# Shaping a nanobody against Arabidopsis Dirigent protein 3

The binder covered a patch of Dirigent protein 3 from Arabidopsis thaliana where strands carrying aromatic, aliphatic and charged side chains meet a set of loops.

Target sequence: GKNGEDFARTINRKHLGLGKKEKLTHLRVYWHDIVTGRNPSSIRIQGPVAKYSSSSYFGSITMIDNALTLDVPINSTVVGQAQGMYVGAAQKEIGLLMAMNLAFKTGKYNGSTITILGRNTVMSKVREMPVVGGSGMFRFARGYVEARTKLFDMKTGDATVESNCYILHY

Starting nanobody: DVQLVESGGGLVQAGGSLRLSCAASGFTFSLEVVYWGRQAPGKGREWVSDISTDGSNKYYASSVKGRFTISRDNAKNTLYLQMNNLKPEDTALYYCVKPSIGAFSPLFEVWGQGTQVTVSS

The predicted pose of the binder on its target:
């Protein structure tokens, strides 16, 4: 390579599978956000700025390691985990920044991930968040996730969310 | 499990004082906001006071400002409300509230059972 540029070169797209036709994959998984109890899977690590604590929750950071299952019941077959964080990112409304990976642990997608970086309007019935990438079988992925709450436990705050992922990948 | 247990209410003469406590468990209290609300007979719930997680900022409803003081002890997982110069209109069930925000659910509040404060004229 040239002096000063040995760290980079152009390569054939077929080397990484980019000669194939893109496919559109639809995944439906049920996302369990367990906020309270003995074994929460969503844990606050930074509280909101105080003046937003009863309103927008601006400034909060919550770490998540939430189960993904095949069906609505939390005890149904686990197929992966949603891992990352959500952040109170709006001052005048409840708007969360979602930064997370859906890491699949079963089936043909075992070991693959899709990466979500998007805005979650918690009060909306349907929430759409972009898929900005992925790994393994989802390398070079893009797309979106459509999320709908199926169960919400008013005593605990725990939620089960139907997540429909539409993934364009090779 | 999240639990909030209020205590310190009772019957008091107008002009008197009470100190309410809210014992918290089941979460990392020092990282969470817990606030005081009240519900007078026949009325809806009213926000009373909140405090930042480190205790440095305190906020009050106009009806209680200058008379009530909120504080928290993060080592004891306890929220307090010192109520001075009590008036009959302060008569209410006082409760502490922990807002709960999840990724995919409506904003939800966990409440204590409350402690009754009754102020006689």
């Amino acid at each position: 390579g040239k002096n000063g540029e040995d760290f980079a070169r152009t390569i054939n797209r077929k080397h990484l599978g980019l000669g194939k036709k893109e496919k559109l994959t639809h995944l439906r998984v049920y996302w369990h956000d367990i906020v309270t109890g003995r074994n929460p899977s969503s844990i606050r690590i930074q509280g909101p700025v105080a003046k937003y604590s009863s309103s927008s929750y601006f400034g909060s950071i919550t770490m998540i390691d939430n189960a993904l299952t095949l069906d609505v019941p939390i005890n149904s077959t686990v197929v992966g985990q949603a891992q990352g964080m959500y952040v109170g990112a709006a001052q005048k409304e409840i708007g969360l920044l979602m930064a997370m990976n859906l890491a699949f642990k079963t089936g043909k997608y075992n070991g693959s991930t899709i990466t979500i970086l998007g805005r979650n309007t918690v009060m909306s019935k349907v929430r759409e968040m972009p898929v900005v990438g992925g790994s393994g079988m989802f390398r070079f992925a893009r797309g979106y996730v459509e999320a709908r709450t199926k169960l919400f436990d008013m005593k605990t705050g725990d939620a089960t969310v139907e997540s429909n992922c539409y993934i364009l990948h090779y | 499990d999240v639990q909030l247990v209020e205590s310190g209410g009772g019957l008091v003469q107008a002009g008197g004082s009470l100190r309410l406590s809210c014992a918290a468990s089941g979460f990392t209290f020092s990282l969470e906001v817990v606030y005081w609300g009240r519900q007078a007979p026949g009325k809806g719930r009213e926000w009373v006071s909140d405090i930042s997680t480190d205790g440095s900022n305190k906020y009050y409803a106009s009806s209680v400002k200058g008379r009530f003081t909120i504080s928290r002890d993060n080592a004891k997982n306890t929220l307090y409300l010192q109520m001075n110069n009590l008036k009959p209109e302060d008569t209410a069930l006082y409760y502490c509230v922990k807002p709960s925000i999840g990724a995919f659910s409506p904003l939800f509040e966990v409440w204590g059972q409350g402690t009754q404060v009754t102020v006689s004229s």

Every structure and outcome here came from a computational prediction, and none was measured in an experiment. Numbering is sequential along each chain, not by an antibody scheme, and all changes are in the binder.

At the start, CDR3 placed A103 against target Y86 and M98, and F104 among target W31, M98, M129, A147 and V161. In CDR1, E32 formed a salt bridge with target R44.

## S to F at position 100, A to I at 103, F to W at 108

Predicted binding was essentially unchanged. Binder F100 reached target V35 and T36, I103 added target W31 and M100, and W108 spread onto target M154 and K155, while binder P106 left target F152. The larger side chains touched more surface for no net benefit, so the starting design was kept.

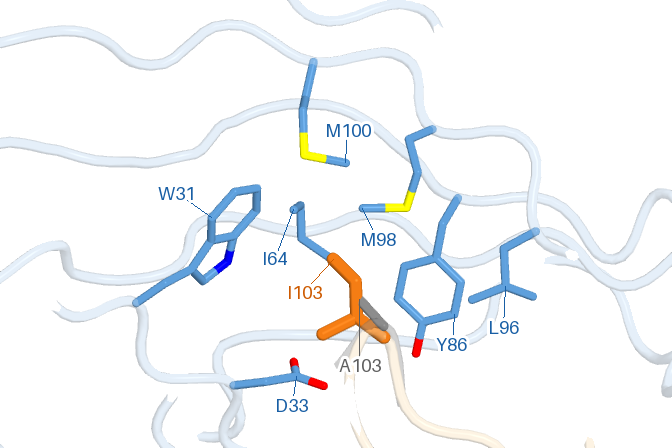
A to I at position 103, with the old side chain gray, the new one orange, and target residues including W31, Y86 and M98 blue. Here and below, any dashes link polar atoms that lie close in one sampled model; the text counts only contacts that most of the models share.

## D to S at position 50, A to D at 103

This candidate ranked worse and was dropped. It could not be placed reliably on the target, so its contacts are unknown. Binder D50 had only grazed the surface, whereas A103 had hydrogen-bonded through its backbone to target D33 and N120. An aspartate might be repelled by that D33, though neither change was tested alone.

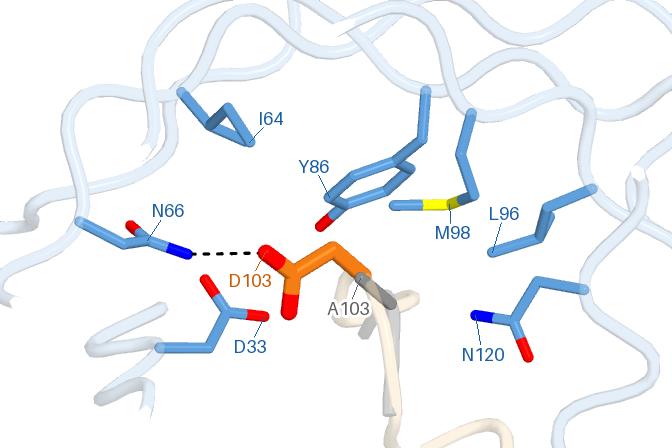
A to D at position 103, with target D33, Y86, M98 and N120.

## P to E at position 99, I to V at 101

The pair ranked level with the starting design, which stayed. Binder E99 added a side-chain hydrogen bond to target Y57, something proline cannot offer. V101 kept its contact with that tyrosine, reached target I94 and made a backbone hydrogen bond to target R44. These gains did not show in the ranking.

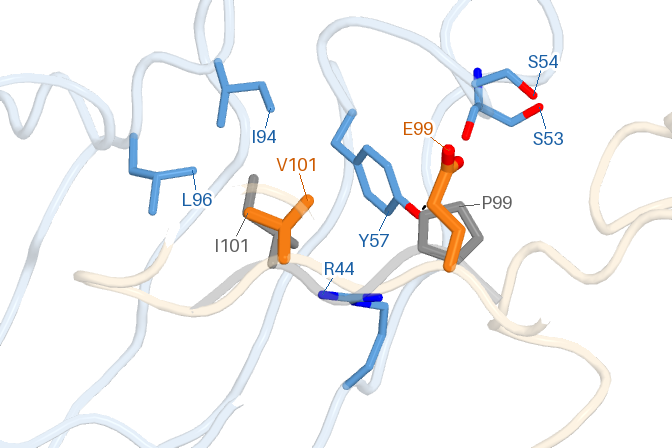
I to V at position 101 and P to E at 99, with target R44, Y57 and I94.

## E to W at position 32, G to M at 102, F to D at 108

The calculation disfavored this candidate and gave no dependable structure for it. Tryptophan could not keep the salt bridge to target R44, methionine may have been crowded near target D33 and Y86, and aspartate put a charge where a ring had rested on target F152. Any of these could have been responsible.

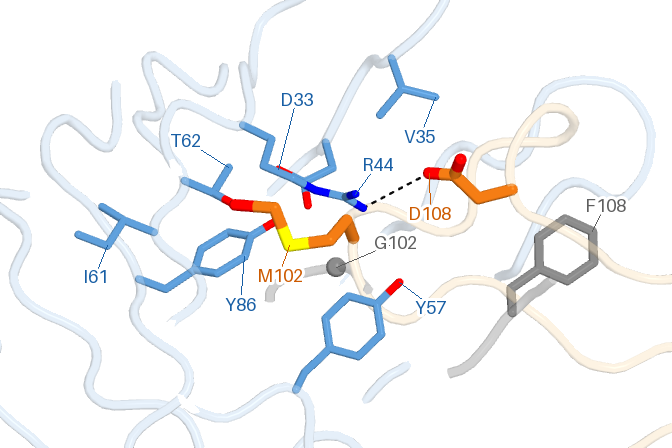
G to M at position 102 and F to D at 108, with target D33, V35 and Y86.

## F to M at position 104, F to S at 108

Predicted binding was reduced, and the binder's placement was uncertain. Binder F104 had occupied the hydrophobic cluster around target W31, and F108 had lain against target F152. A flexible methionine and a small polar serine probably replaced that packing poorly. The starting design remained the best so far.

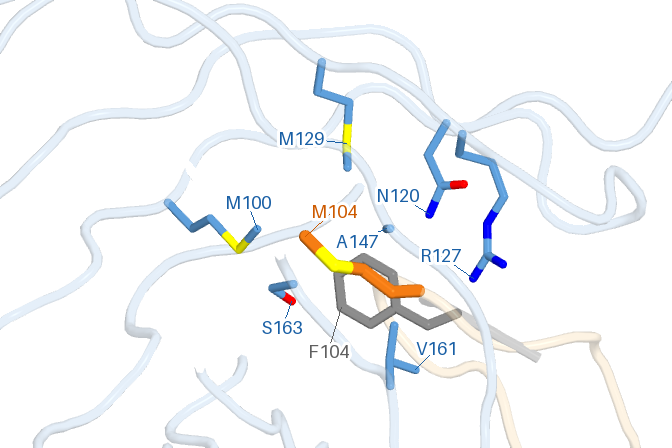
F to M at position 104, with target R127, M129, A147 and V161.

## T to V at position 53, N to Y at 57, I to L at 101

This candidate ranked better and became the best design so far. Binder T53 and N57 had made no consistent contact. Now V53 rested on target P48, with a backbone hydrogen bond to target S53, and binder Y57 lay against target A50 and K51. L101 kept the target's own Y57 and added target I94 and a backbone hydrogen bond to target Y86. Engaging more of CDR2 plausibly helped, but the credit cannot be divided.

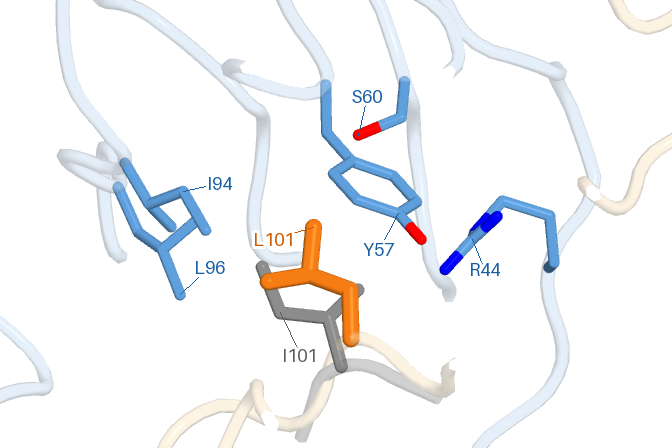
I to L at position 101, with target R44, Y57 and I94.

## P to E at position 99, F to I at 108

Together these were predicted to strengthen binding, and both were carried forward. Where binder P99 had only brushed target Y57, glutamate hydrogen-bonded to it. I108 stayed on target F152 and G157 but gave up M154, K155 and T156. The new bond is a tempting explanation, although the same glutamate had appeared in an earlier candidate that gained nothing.

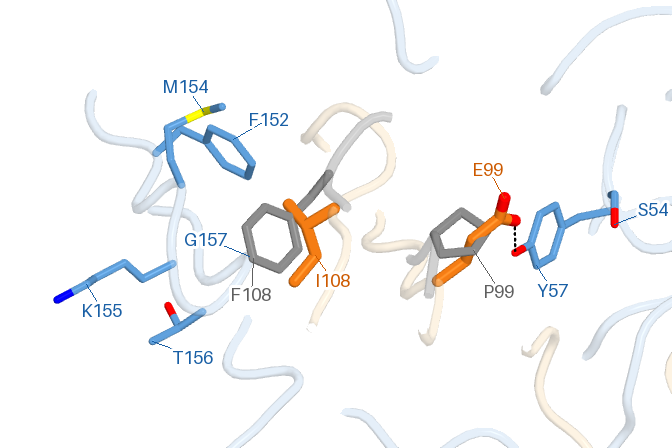
F to I at position 108 and P to E at 99, with target Y57, F152 and G157.

## S to Q at position 52, E to I at 99

The calculation strongly disfavored this pair. Binder Q52 touched target A50 as serine had. I99 lay against target S54 and Y57 and bonded to the tyrosine through its backbone, but the side-chain hydrogen bond was gone, and binder L31 lost target Q46 and G47. Removing the polar side chain may have been costly, though the glutamine could also have contributed.

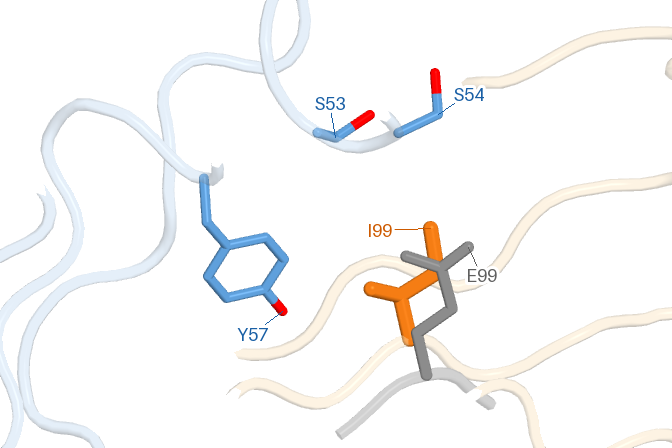
E to I at position 99, with target S53, S54 and Y57.

## A to V at position 103

This single change was expected to hurt, so alanine stayed. Valine preserved the backbone hydrogen bonds to target D33 and N120 and added packing against D33. Elsewhere, binder L31, V33 and V53 lost target G47, Y57 and P48, respectively. A branched side chain may have altered how the binder sat. The larger isoleucine had been tolerated earlier, but in a different background and with companions that could have offset a cost.

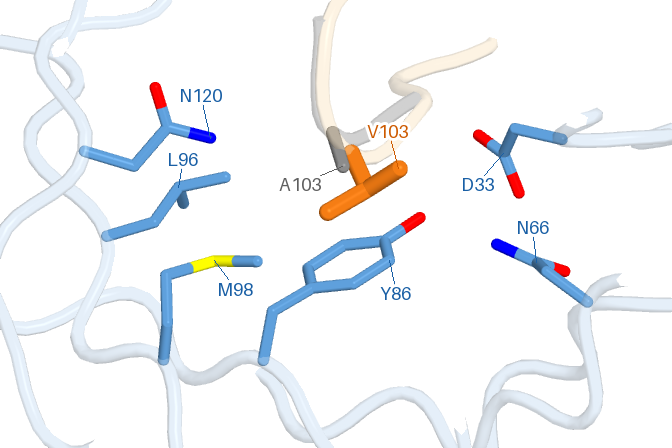
A to V at position 103, with target D33, Y86, M98 and N120.

## V to T at position 33, D to Q at 50, S to F at 52

This candidate ranked far worse, and the binder shifted on the target. T33 lost the valine's packing against target S53 and Y57, while Q50 hydrogen-bonded to target S53 and F52 met target Q46 instead of A50. Binder L31 came away from target R44, I45 and Q46. The new contacts apparently could not make up for unseating CDR1.

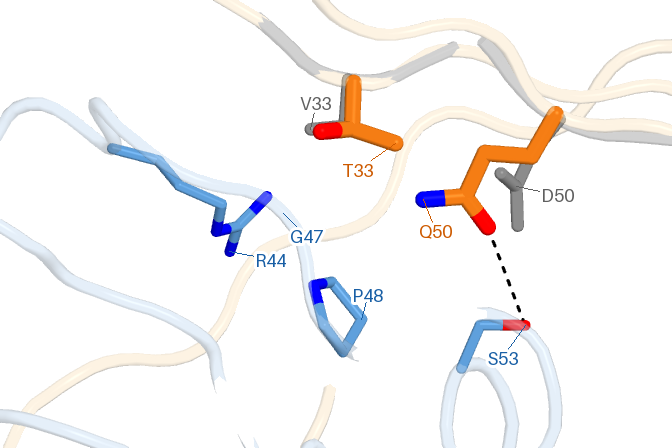
V to T at position 33 and D to Q at 50, with the old binder laid onto the new pose beside target R44, G47, P48 and S53.

## A to K at position 103, F to K at 104

Predicted binding fell sharply, and no trustworthy arrangement of the complex emerged. The original pair had nestled against target Y86, W31 and M98. Burying long, charged side chains there, close to target R127, would probably be expensive.

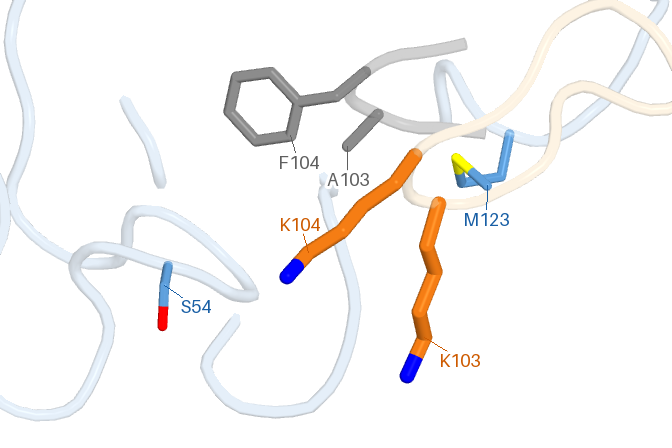
F to K at position 104 and A to K at 103, with the old binder laid onto the new pose beside target S54 and M123.

## V to L at position 53, Y to E at 57, E to I at 99

These changes were predicted to weaken binding greatly and were discarded. Binder L53 traded target P48 and the bond to target S53 for a contact with G47. E57 hardly reached target A50, and I99 touched target Y57 without hydrogen-bonding to it. Both candidates carrying I99 thus fared badly, but here the CDR2 losses offer another explanation.

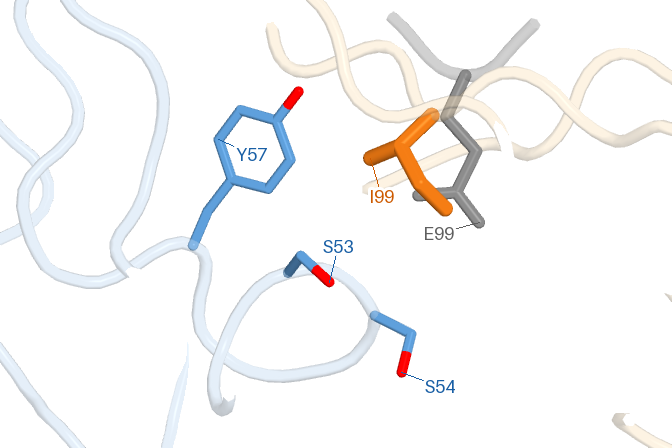
E to I at position 99, shown with target S53, S54 and Y57.

## K to T at position 58, L to P at 107

This pair ranked slightly better and became the best design so far. Neither residue at binder position 58 made a lasting contact, and P107 touched target Y57 and I94 just as leucine had, while binder P106 lost target F152. The contacts do not explain the small gain, although proline may have stiffened the loop.

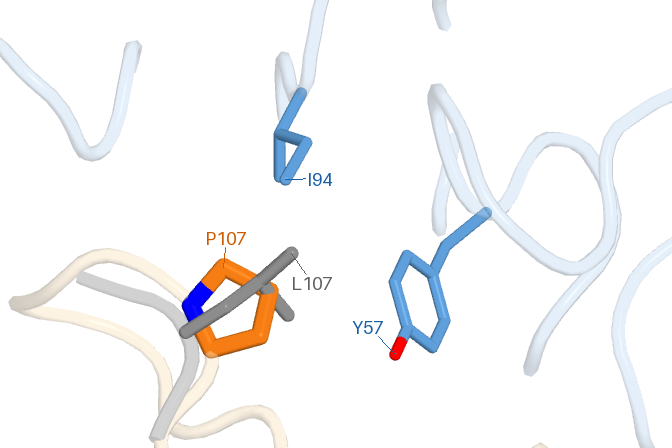
L to P at position 107, with target Y57 and I94.

## S to I at position 100

Predicted binding improved, and the change was kept. Serine had only skimmed target T36, whereas isoleucine packed against it. Binder L101 gained a backbone hydrogen bond to target R44 and I108 reached target K155, though A103 lost target M98. Since this change came alone, the gain belongs to it, probably through better nonpolar contact and a small settling of CDR3.

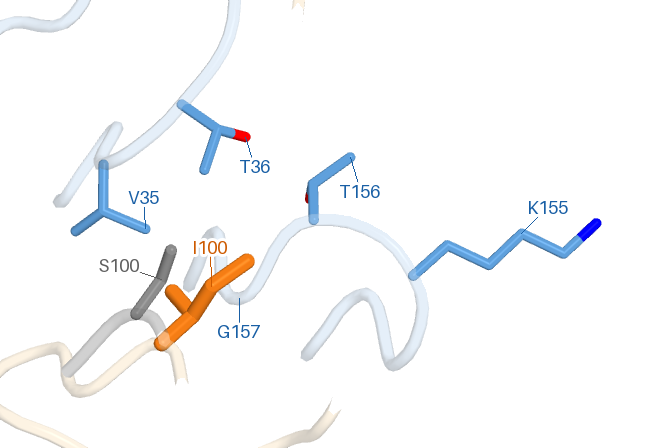
S to I at position 100, with target V35, T36 and T156.

## I to N at position 100, L to W at 101, I to L at 108

The calculation disfavored this combination. Binder N100 exchanged the packing on target T36 for a hydrogen bond to the backbone of target T156. W101 gained packing against target R44 and S60 but lost I94, and L108 retained only target F152 and M154. Lost nonpolar contact may have outweighed the additions.

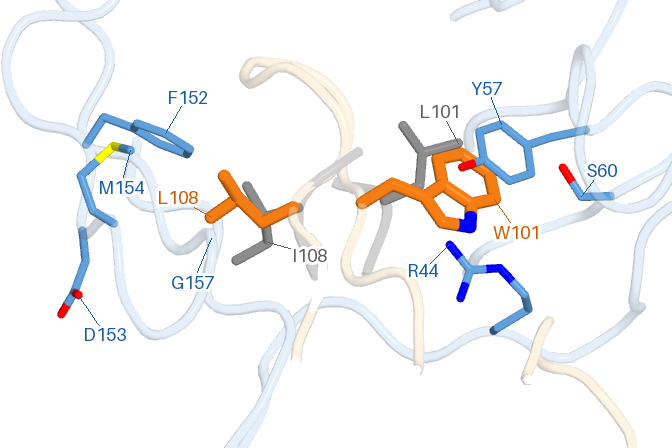
I to L at position 108 and L to W at 101, with target R44, Y57, F152 and M154.

## Y to N at position 57, E to R at 99

Predicted binding was about the same, so neither change was adopted. Binder N57 kept target A50 but lost K51. R99 lay against target Y57 and hydrogen-bonded to the backbone of target S54. That a charge reversal was tolerated suggests that side-chain hydrogen bonding mattered more at position 99 than the sign of the charge.

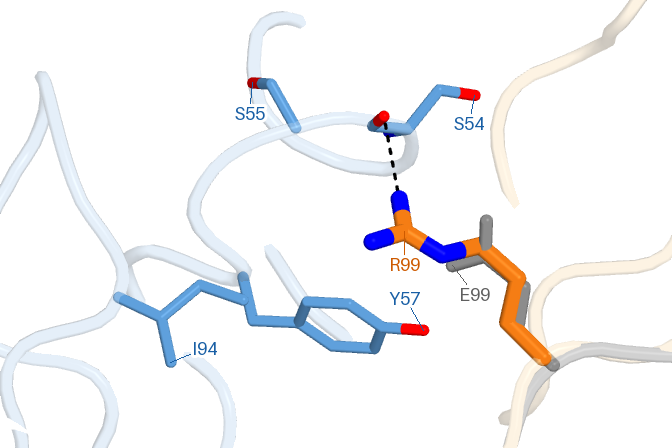
E to R at position 99, with target S54, S55 and Y57.

## The final design

The best design overall carried T to V at position 53, N to Y at 57, K to T at 58, P to E at 99, S to I at 100, I to L at 101, L to P at 107 and F to I at 108. It ranked far better than the start, and its interface was predicted with moderate confidence.

Final sequence: DVQLVESGGGLVQAGGSLRLSCAASGFTFSLEVVYWGRQAPGKGREWVSDISVDGSYTYYASSVKGRFTISRDNAKNTLYLQMNNLKPEDTALYYCVKEILGAFSPPIEVWGQGTQVTVSS

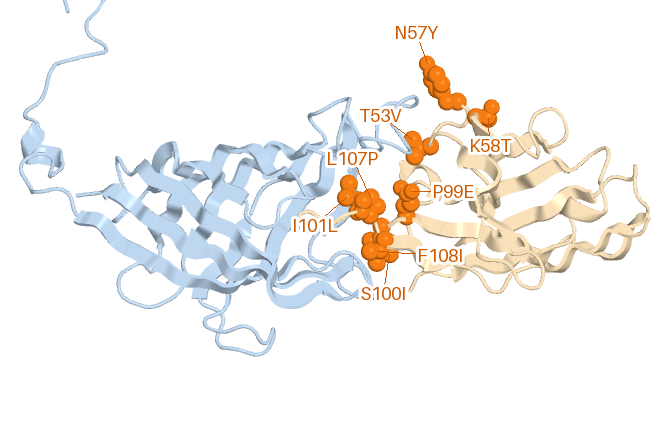
The whole final complex, with the target pale blue, the binder pale orange and side chains that differ from the start as orange spheres.

## What this target wants from a binder

The predictions favored a CDR3 built around a small A103 and an aromatic F104, with the ring against target W31, M98 and V161 and the backbone bonded to target D33, N120, R127 and T149. Around this core they favored aliphatic side chains: I100 on target T36, L101 on target Y57 and I94, and I108 on target F152. Of those three, only I100 was tested alone. Position 99 appeared to suit a long, hydrogen-bonding side chain.

Outside CDR3, the favored designs kept L31 along target R44 to G47, E32 paired with target R44, V33 beside target S53, and V53 on target P48. The calculation disfavored valine at position 103. It also disfavored combinations that put charge at 103 or 104, replaced the F104 ring, made 108 small and polar, placed isoleucine at 99, or pulled CDR1 off its seat.